A loop tyrosine, just past a helix bearing leucine, isoleucine and lysine side chains, is the landmark of this site on the TIR domain-containing protein from Mesoplasma florum. The binder is an antibody Fv. All structures and binding outcomes here are computed predictions, with nothing measured at the bench.

Target: MAKNIFISYVHKMNEIDKNKLSNILKLLEYNDCSVKKGEIKEKINDKKIFKEIKINYLSKADITIVLLDQHTMHRKHVDWEIKHSLKLLKKEKLEKIIFLFLKDYSNNNLFSEENCGKRISRIFNNNLASFDYFDNVIKDNKLIDILIKYSFNQNSKNFKGVMYKKLKQNLDCKICEKIN

Starting Fv: VH: DVQLQESGPSLVKPSQTLSLTCSVTGDIRFAHYLSWIRKFPGNRLEYMGFVLQNIGEEYNPSLKSRISITRDTSKNQYYLDLNSVTTEDTATYYCANVGVDYWGQGTLVTVSA VL: DIVLTQSPATLSVTPGNSVSLSCRASQSVRRFLHWYQQKSHESPRLLIKYTSQLLSGIPSRFSGSGSGTDFTLSINSVETEDFGMYFCQQSKEDVFTFGGGTKLEIK

This is the structural model for those sequences.
């Protein structure tokens, strides 16, 4: 039975990368249940948008994959999707969360709060997700299949400090403002 | 990029355990998918299995009762242990990473009385 | 286990001529078929991944084709540096398997 994969990404910045991953997941016989371009109208308010995402997308997911660059945690909707995925993970309704670092990400201090934000840094430190480079999945598509299938660290799950309140607005960032 | 180098004994006696080390250099923070492959005399290649850092491992069923692939994170090293060897385990042993895109130089291990 | 059968076992060719090497799988591996070259005293070198994707730095005279169970590595205008062993490998299953190899040698 095919697993449902929700891909969380910054739609205006990472659509090409999301489409590449979606094609790989399809080749591996996984179902991409993420939000497609244009499926949710931009003009509805944030609470209604997020309710739609929770009910019709995240609720169906077996796995959440996050495409991660320096600006991802500046974006409120990505933060909301991550936090809700953590809630589902804690309730054992989501199998795992996988982060894939995009090519323009720096290697130095990759998991620091300065580089990836407080929530993601704590997710890493608490062993709540798997992490790899997006380019490694592109180089060898089998890698994402292995990351989806294999997990042996469930006894170490620690949600301390990761469930704090979600962003109410995008964080200030010169690059993020250009795509707003 | 990742660089791999195998090390260990070149001669092992039958019934003993063959133990090899793969030393990993380069971007070691993401060098967590590592495989062992061996090449027999006569050019036959056999995939032995892999370990994915703190997630798990998968072994070739033909070796499952005898093989262990492990990691020491403090040394950036991966280990192959193959128990109860016979002369049929004589081969060149390679470690490889990232869908076997990177291979070490290989180390010949002879199992002989 | 998925068995990969390579043919011919040995292929003799005069430099400048073109050749094709065959790999057949016992069951469909879809596009998860890869090609390696191994020269004497060297480690295997990945040439082509996922049937037809040529790795960076590999000469354009190499190409791959096929799908499902039947795959071909083609070398257009063989050069002296191309002689050696060629292996196919499948990654459809988590435990990979390799073909028996084709030795490409000078005629």
């Amino acid at each position: 039975m095919a697993k449902n994969i929700f891909i969380s990404y910054v739609h205006k910045m990472n659509e090409i990368d999301k489409n590449k991953l979606s094609n790989i997941l399809k080749l591996l016989e996984y179902n991409d249940c993420s939000v497609k371009k244009g499926e949710i109208k931009e003009k509805i308010n944030d609470k209604k948008i997020f309710k739609e995402i929770k009910i019709n997308y995240l609720s169906k997911a077996d796995i959440t994959i996050v495409l991660l660059d320096q600006h991802t945690m500046h974006r409120k909707h990505v933060d909301w999707e991550i936090k809700h995925s953590l809630k589902l993970l804690k309730k054992e309704k989501l199998e795992k969360i996988i982060f894939l670092f995009l090519k323009d990400y720096s290697n130095n201090n990759l998991f620091s709060e300065e580089n990836c934000g407080k929530r993601i840094s704590r997710i890493f430190n608490n062993n709540l997700a798997s992490f790899d480079y997006f380019d490694n999945v592109i180089k060898d598509n089998k890698l994402i299949d292995i990351l989806i299938k294999y997990s042996f660290n469930q006894n170490s799950k620690n949600f301390k400090g990761v469930m704090y309140k979600k962003l109410k607005q995008n964080l200030d960032c010169k690059i993020c403002e250009k795509i707003n | 990029d990742v660089q791999l180098q195998e090390s260990g004994p070149s001669l092992v006696k039958p019934s003993q355990t063959l133990s090899l080390t793969c030393s990993v250099t380069g971007d070691i923070r993401f060098a967590h998918y590592l495989s062992w492959i061996r090449k027999f005399p006569g050019n036959r290649l056999e995939y032995m299995g892999f370990v994915l850092q703190n997630i798990g491992e998968e072994y070739n069923p033909s070796l499952k009762s005898r093989i262990s692939i492990t990691r020491d994170t403090s040394k950036n090293q991966y280990y192959l242990d193959l128990n109860s060897v016979t002369t049929e385990d004589t081969a060149t042993y390679y470690c490889a990473n990232v869908g076997v895109d990177y291979w070490g130089q290989g180390t010949l291990v002879t199992v002989s009385a | 286990d998925i068995v990969l059968t390579q043919s011919p076992a040995t292929l003799s060719v005069t430099p400048g001529n073109s050749v094709s090497l065959s790999c057949r799988a016992s069951q469909s591996v879809r596009r998860f078929l890869h090609w390696y070259q191994q020269k004497s005293h060297e480690s295997p070198r990945l040439l082509i991944k996922y049937t037809s994707q040529l790795l960076s730095g590999i000469p354009s005279r190499f190409s791959g084709s096929g799908s499902g169970t039947d795959f071909t590595l083609s070398i257009n205008s063989v050069e002296t540096e191309d002689f050696g062993m060629y292996f196919c490998q499948q990654s459809k299953e988590d435990v990979f398997t390799f073909g028996g190899g084709t030795k490409l040698e000078i005629k």

Numbering runs sequentially along each chain, not by an antibody scheme. Binder residues are marked heavy or light, and the rest belong to the target. Each trial mutates the template, meaning the best design so far.

## Trial 1: heavy F30L/Y33W/L52D

The heavy F30L/Y33W/L52D variant looks like a far worse binder than the template, with no reliable predicted pose. In the template, heavy Y33 rests on L143, heavy L52 grazes I146 and L147, and heavy F30 has no stable contact. A bulkier ring or a carboxylate could plausibly disturb that hydrophobic patch, but their effects can't be separated.

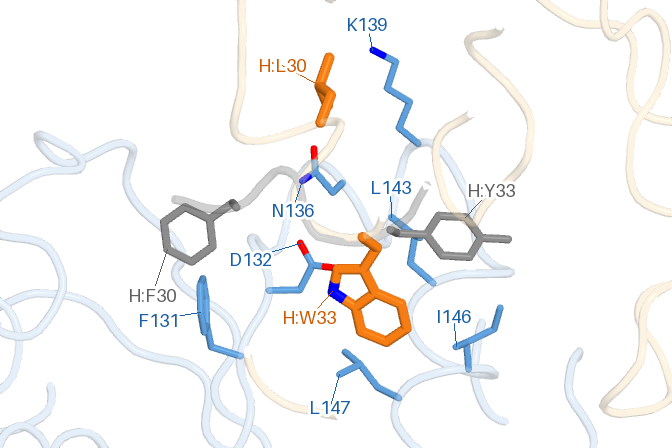
Heavy Y33W and F30L near D132, N136 and L143, with old side chains gray, new ones orange and target residues blue. Each close-up shows one of several predicted models, with close polar atoms joined by dashes; the text goes by what most predictions agree on, which may be fewer bonds.

## Trial 2: heavy R29S/G99Y, light E93W

Here's what heavy R29S/G99Y with light E93W does: it sharply lowers predicted affinity, leaving the placement uncertain. Beforehand, heavy R29 brushes N107, light E93 has no regular partner, and the heavy G99 backbone hydrogen-bonds to D140. Crowding at that glycine is a reasonable but unproven suspect.

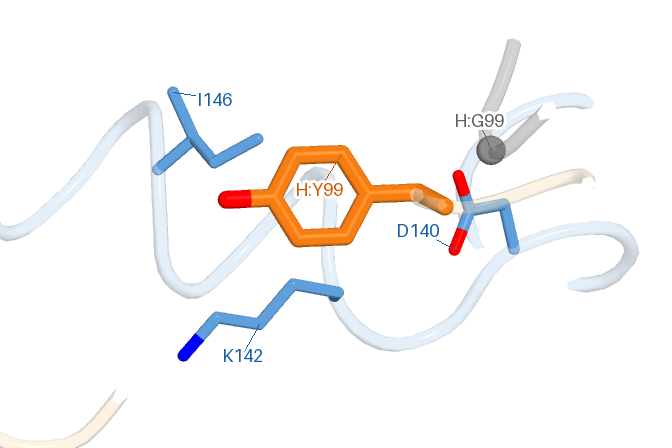
Heavy G99Y beside D140, K142 and I146.

## Trial 3: heavy L52P/Y102R, light R30L

Swapped into the template, heavy L52P/Y102R with light R30L impairs modelled binding. Light L30 still lies against E29 but cannot form the arginine's salt bridge. Heavy P52 loses faint contact with I146 and L147, as does heavy R102 with K139. Heavy Y33 picks up D132 and L147, apparently without making up the difference.

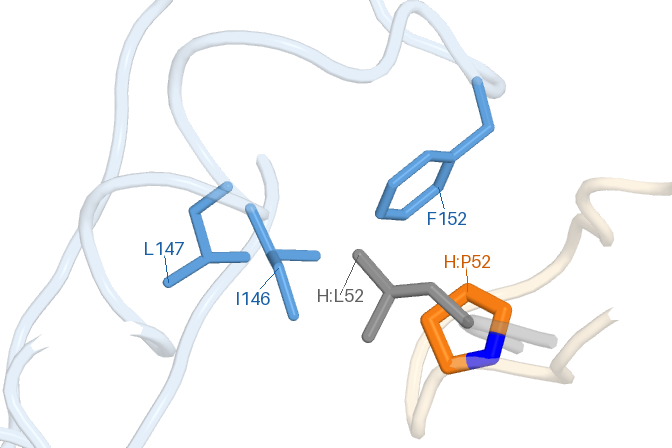
Heavy L52P near I146, L147 and F152.

## Trial 4: heavy F30Y

Carrying heavy F30Y, the binder forms a predicted interaction that roughly matches the template's. The tyrosine leans on D135, where the phenylalanine has no lasting contact. That extra touch seems worth little, and the mutation isn't kept.

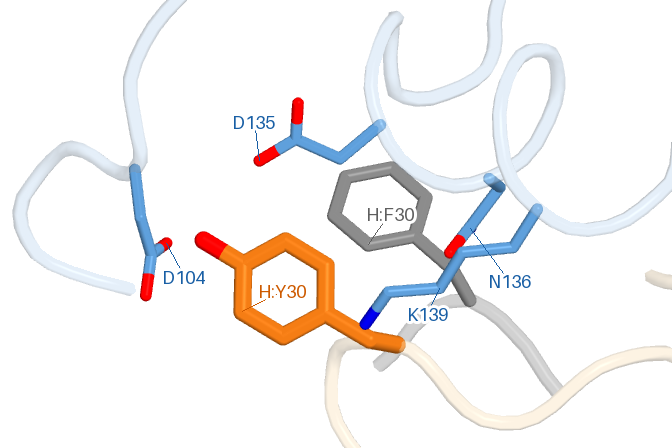
Heavy F30Y near D135, N136 and K139, with the old binder laid onto the new pose.

## Trial 5: light Y50G

Adding light Y50G is expected to make binding far weaker. The template's tyrosine sits against N141, and with glycine there is no dependable pose. Since this mutation comes alone, the side chain evidently matters, perhaps as a broad packing surface or as support for its loop.

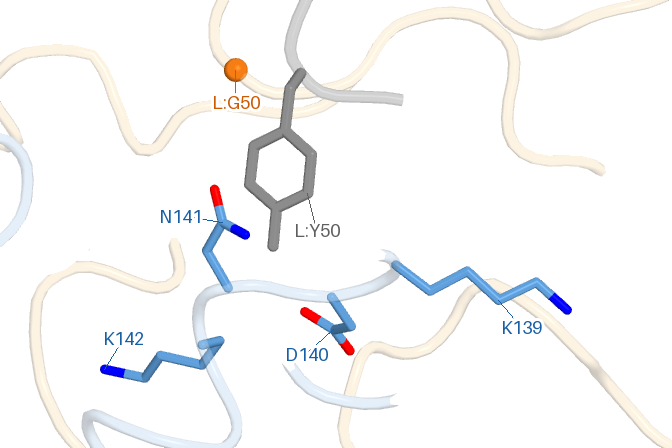
Light Y50G beside D140, N141 and K142.

## Trial 6: heavy F50Y

The heavy F50Y variant is predicted to be a worse binder than the template. Phenylalanine touches both I146 and Y150, whereas tyrosine keeps only I146. Heavy E58 also stops packing against Y150, though heavy R29 gains a salt bridge to D135. The added hydroxyl probably fits poorly in this largely nonpolar spot.

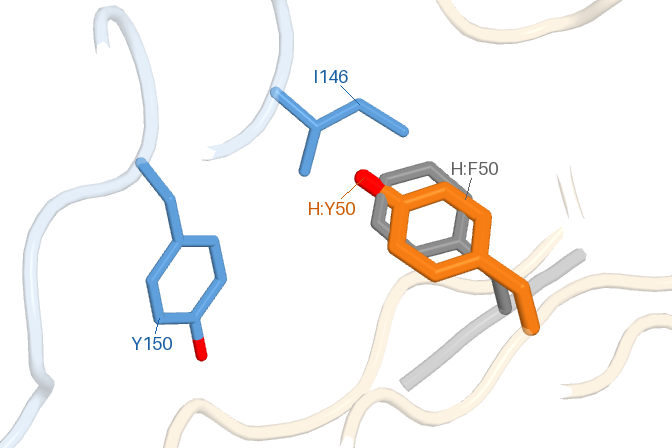
Heavy F50Y with I146 and Y150.

## Trial 7: light F32Q

Light F32Q raises predicted affinity. The ring's contact with L28 gives way to a hydrogen bond with E29, suggesting that an amide donor suits this acidic edge better. Elsewhere, heavy R29 pairs with D135, and heavy Y33 takes over from heavy H32 in hydrogen-bonding to D132, so the benefit may not be purely local. This variant becomes the template.

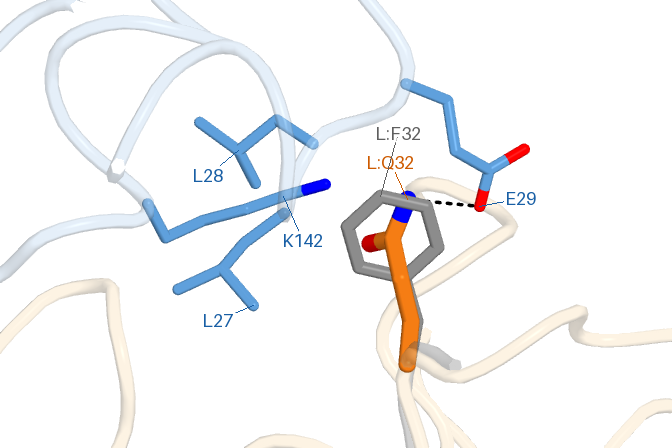
Light F32Q near L28 and E29, with the old binder laid onto the new pose.

## Trial 8: heavy N54S, light R30G/Q32K

With heavy N54S and light R30G/Q32K, the modelled interaction is weaker than the template's. Both light positions let go of E29, and light K32 forms a salt bridge with D145 instead. Heavy S54, unlike the asparagine, meets S130 and hydrogen-bonds to the F131 backbone, while heavy Y33 loses D132 and heavy L52 loses I146. The losses seem to outweigh the gains, though no single mutation can be blamed.

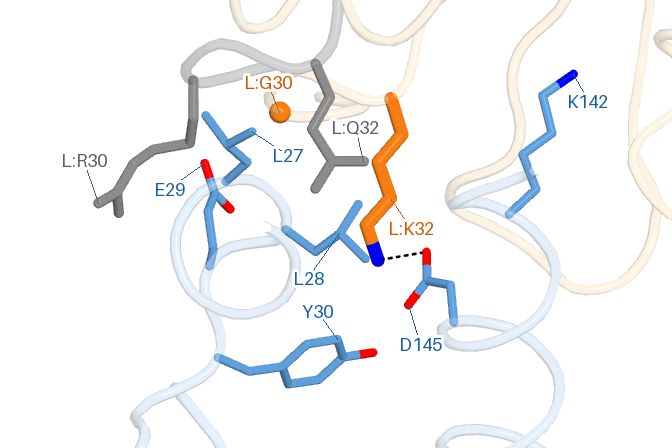
Light Q32K and R30G near E29, K142 and D145.

## Trial 9: heavy H32N/L52H/N54Q

Adding heavy H32N/L52H/N54Q is predicted to tighten binding. Heavy H52 trades the leucine's packing on I146 for a hydrogen bond to D132, which heavy Y33 releases. Heavy Q54 reaches S130 and F131 and hydrogen-bonds to the F131 backbone, where asparagine has no steady hold. Heavy N32, like the histidine before it, only skims the target.

Polar partners for this strand are a plausible explanation, although the credit belongs to the set. All three mutations enter the template.

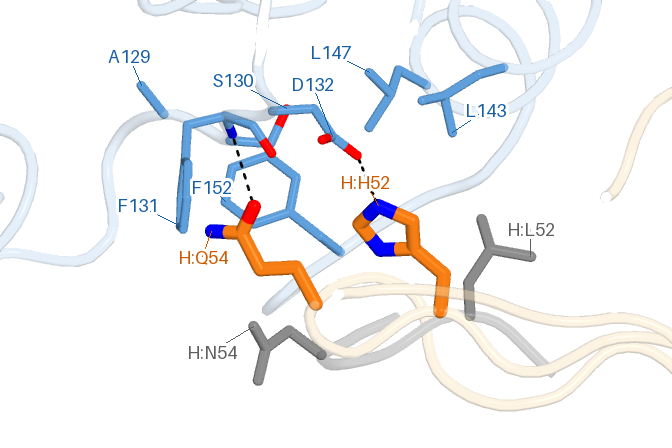
Heavy L52H and N54Q along S130, F131 and D132.

## Trial 10: light R30S

In the prediction, light R30S looks neither better nor worse than the template. Serine gives up the salt bridge to E29 and hardly reaches it. That bridge appears dispensable here, possibly because light K92 also pairs with E29. The template keeps its arginine.

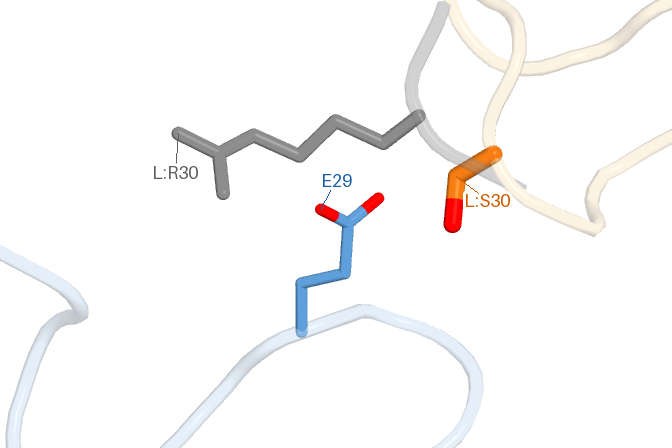
Light R30S next to E29.

## Trial 11: heavy V98L

Heavy V98L leaves computed affinity essentially unchanged. Leucine retains the valine's backbone hydrogen bond to D140 and its packing against K142 and I146, and adds L143. Either aliphatic side chain seems adequate, and valine stays.

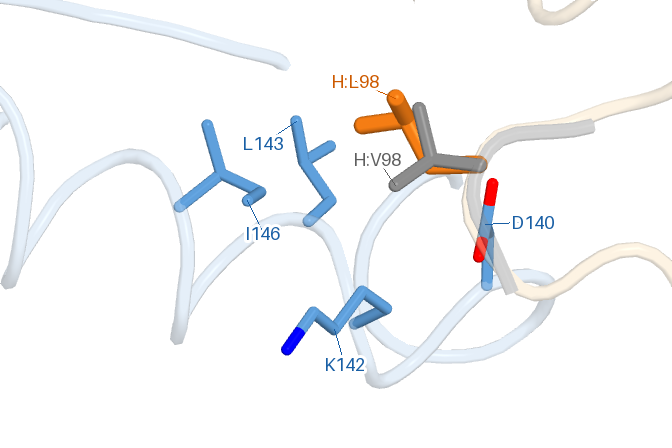
Heavy V98L among D140, K142, L143 and I146.

## Trial 12: heavy G99R, light Y50R/S91A

Put into the template, heavy G99R with light Y50R/S91A severely impairs predicted binding, and no convincing complex emerges. In the template, heavy G99 and light S91 make backbone hydrogen bonds to D140 and K142 respectively, while light Y50 now covers L27 and L28. Losing that ring could suffice, judging by trial 5, but bulky positive groups near K142 may also hurt.

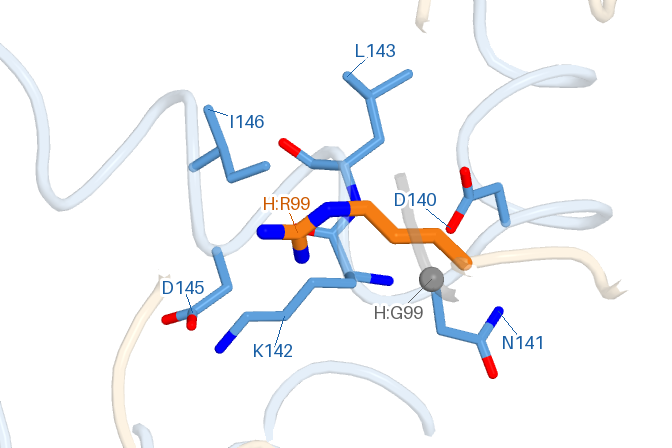
Heavy G99R near D140, K142 and D145, with the variant laid onto the earlier design's pose.

## Trial 13: light K49H/S91D/F96I

Carrying light K49H/S91D/F96I, the binder is predicted to hold the target about as well as the template does. Light D91 keeps the backbone hydrogen bond to K142 and adds packing there, while light I96 loses the phenylalanine's contact with that lysine. These shifts may offset each other. Light H49 drops a marginal contact with N141, and light K92 loses its bridge to E29. None of these mutations is carried forward.

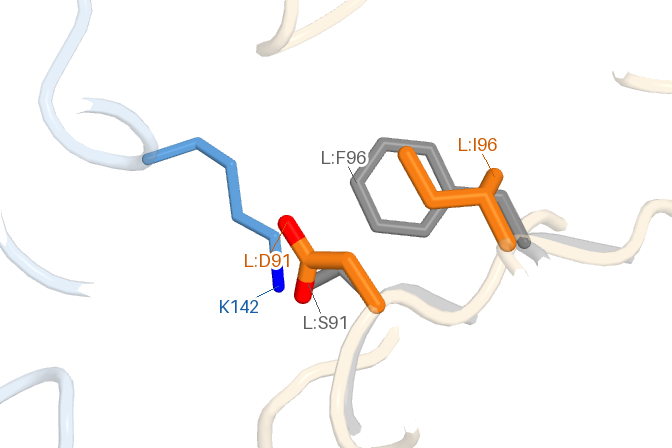
Light S91D and F96I around K142.

## Trial 14: heavy D101G

Adding heavy D101G should make no real difference to modelled binding. Glycine removes a negative charge near D140, but light D94 ends up near the similarly acidic D145, and heavy D27 loses its salt bridge to K139. Any relief may thus be cancelled out, and the template stands.

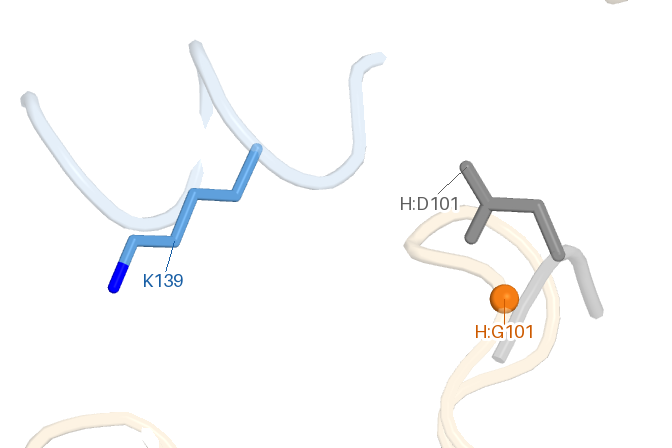
Heavy D101G with K139.

## Trial 15: light R31K

The light R31K variant looks level with the template in predicted binding. Arginine only brushes E29, and lysine has no consistent contact, as fits a peripheral position. Heavy D27 loses K139 and heavy Y33 loses N136 without evident cost. The mutation isn't adopted.

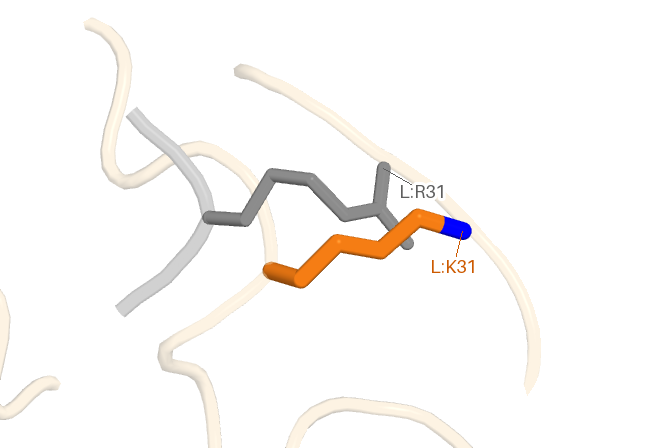
Light R31K, with no target residue close enough to draw.

## Trial 16: heavy H52V

Heavy H52V lowers predicted affinity. Valine packs against L143 and I146 but cannot supply the histidine's hydrogen bond to D132, and heavy Q54 loses its bond to the F131 backbone too. This single mutation suggests that polar contact with the strand is worth more here than extra hydrophobic contact with the helix. Histidine stays.

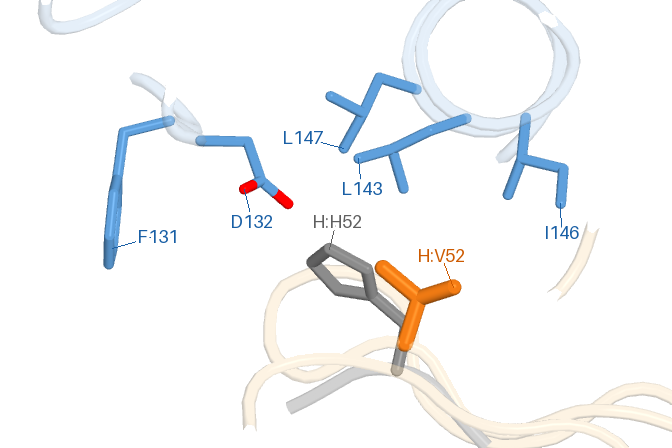
Heavy H52V near F131, D132, L143 and I146.

## What the target wants

The best design is the one from trial 9, combining light F32Q with heavy H32N/L52H/N54Q. It is predicted to bind far better than the start, with moderate confidence in the modelled interface.

Final Fv: VH: DVQLQESGPSLVKPSQTLSLTCSVTGDIRFANYLSWIRKFPGNRLEYMGFVHQQIGEEYNPSLKSRISITRDTSKNQYYLDLNSVTTEDTATYYCANVGVDYWGQGTLVTVSA VL: DIVLTQSPATLSVTPGNSVSLSCRASQSVRRQLHWYQQKSHESPRLLIKYTSQLLSGIPSRFSGSGSGTDFTLSINSVETEDFGMYFCQQSKEDVFTFGGGTKLEIK

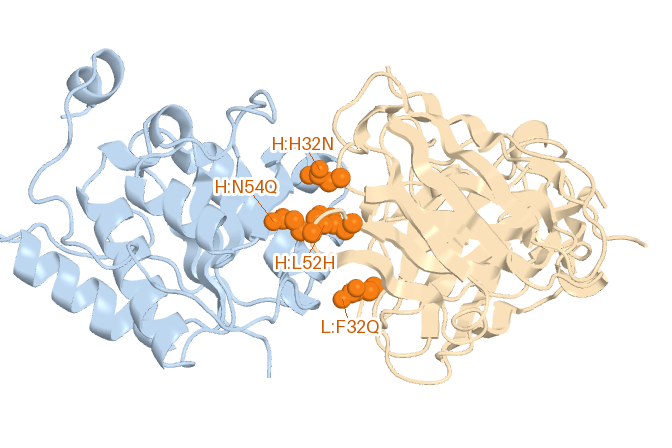
The final complex, with the target pale blue, the binder pale orange and side chains that differ from the start as orange spheres.

The predictions favor a hydrophobic center with hydrogen bonds around it. Heavy Y33, F50 and I55 cover L143, I146, L147 and Y150, with phenylalanine preferred over tyrosine at heavy 50. Heavy 98 accepts valine or leucine, and its backbone joins that of heavy G99 in holding D140. Light Y50 supplies a ring against L27 and L28.

At the edges, the favored residues are glutamine at light 32 near E29 and histidine at heavy 52 facing D132. Heavy Q54 reaches the F131 backbone, though its own contribution is never isolated.

The predictions argue against stripping the side chain from light 50 or trading heavy H52 for a small hydrophobe. Bulk at heavy 99 also looks risky, although it is only tested alongside other mutations. Single changes at heavy 30 and 101 or light 30 and 31 make little predicted difference.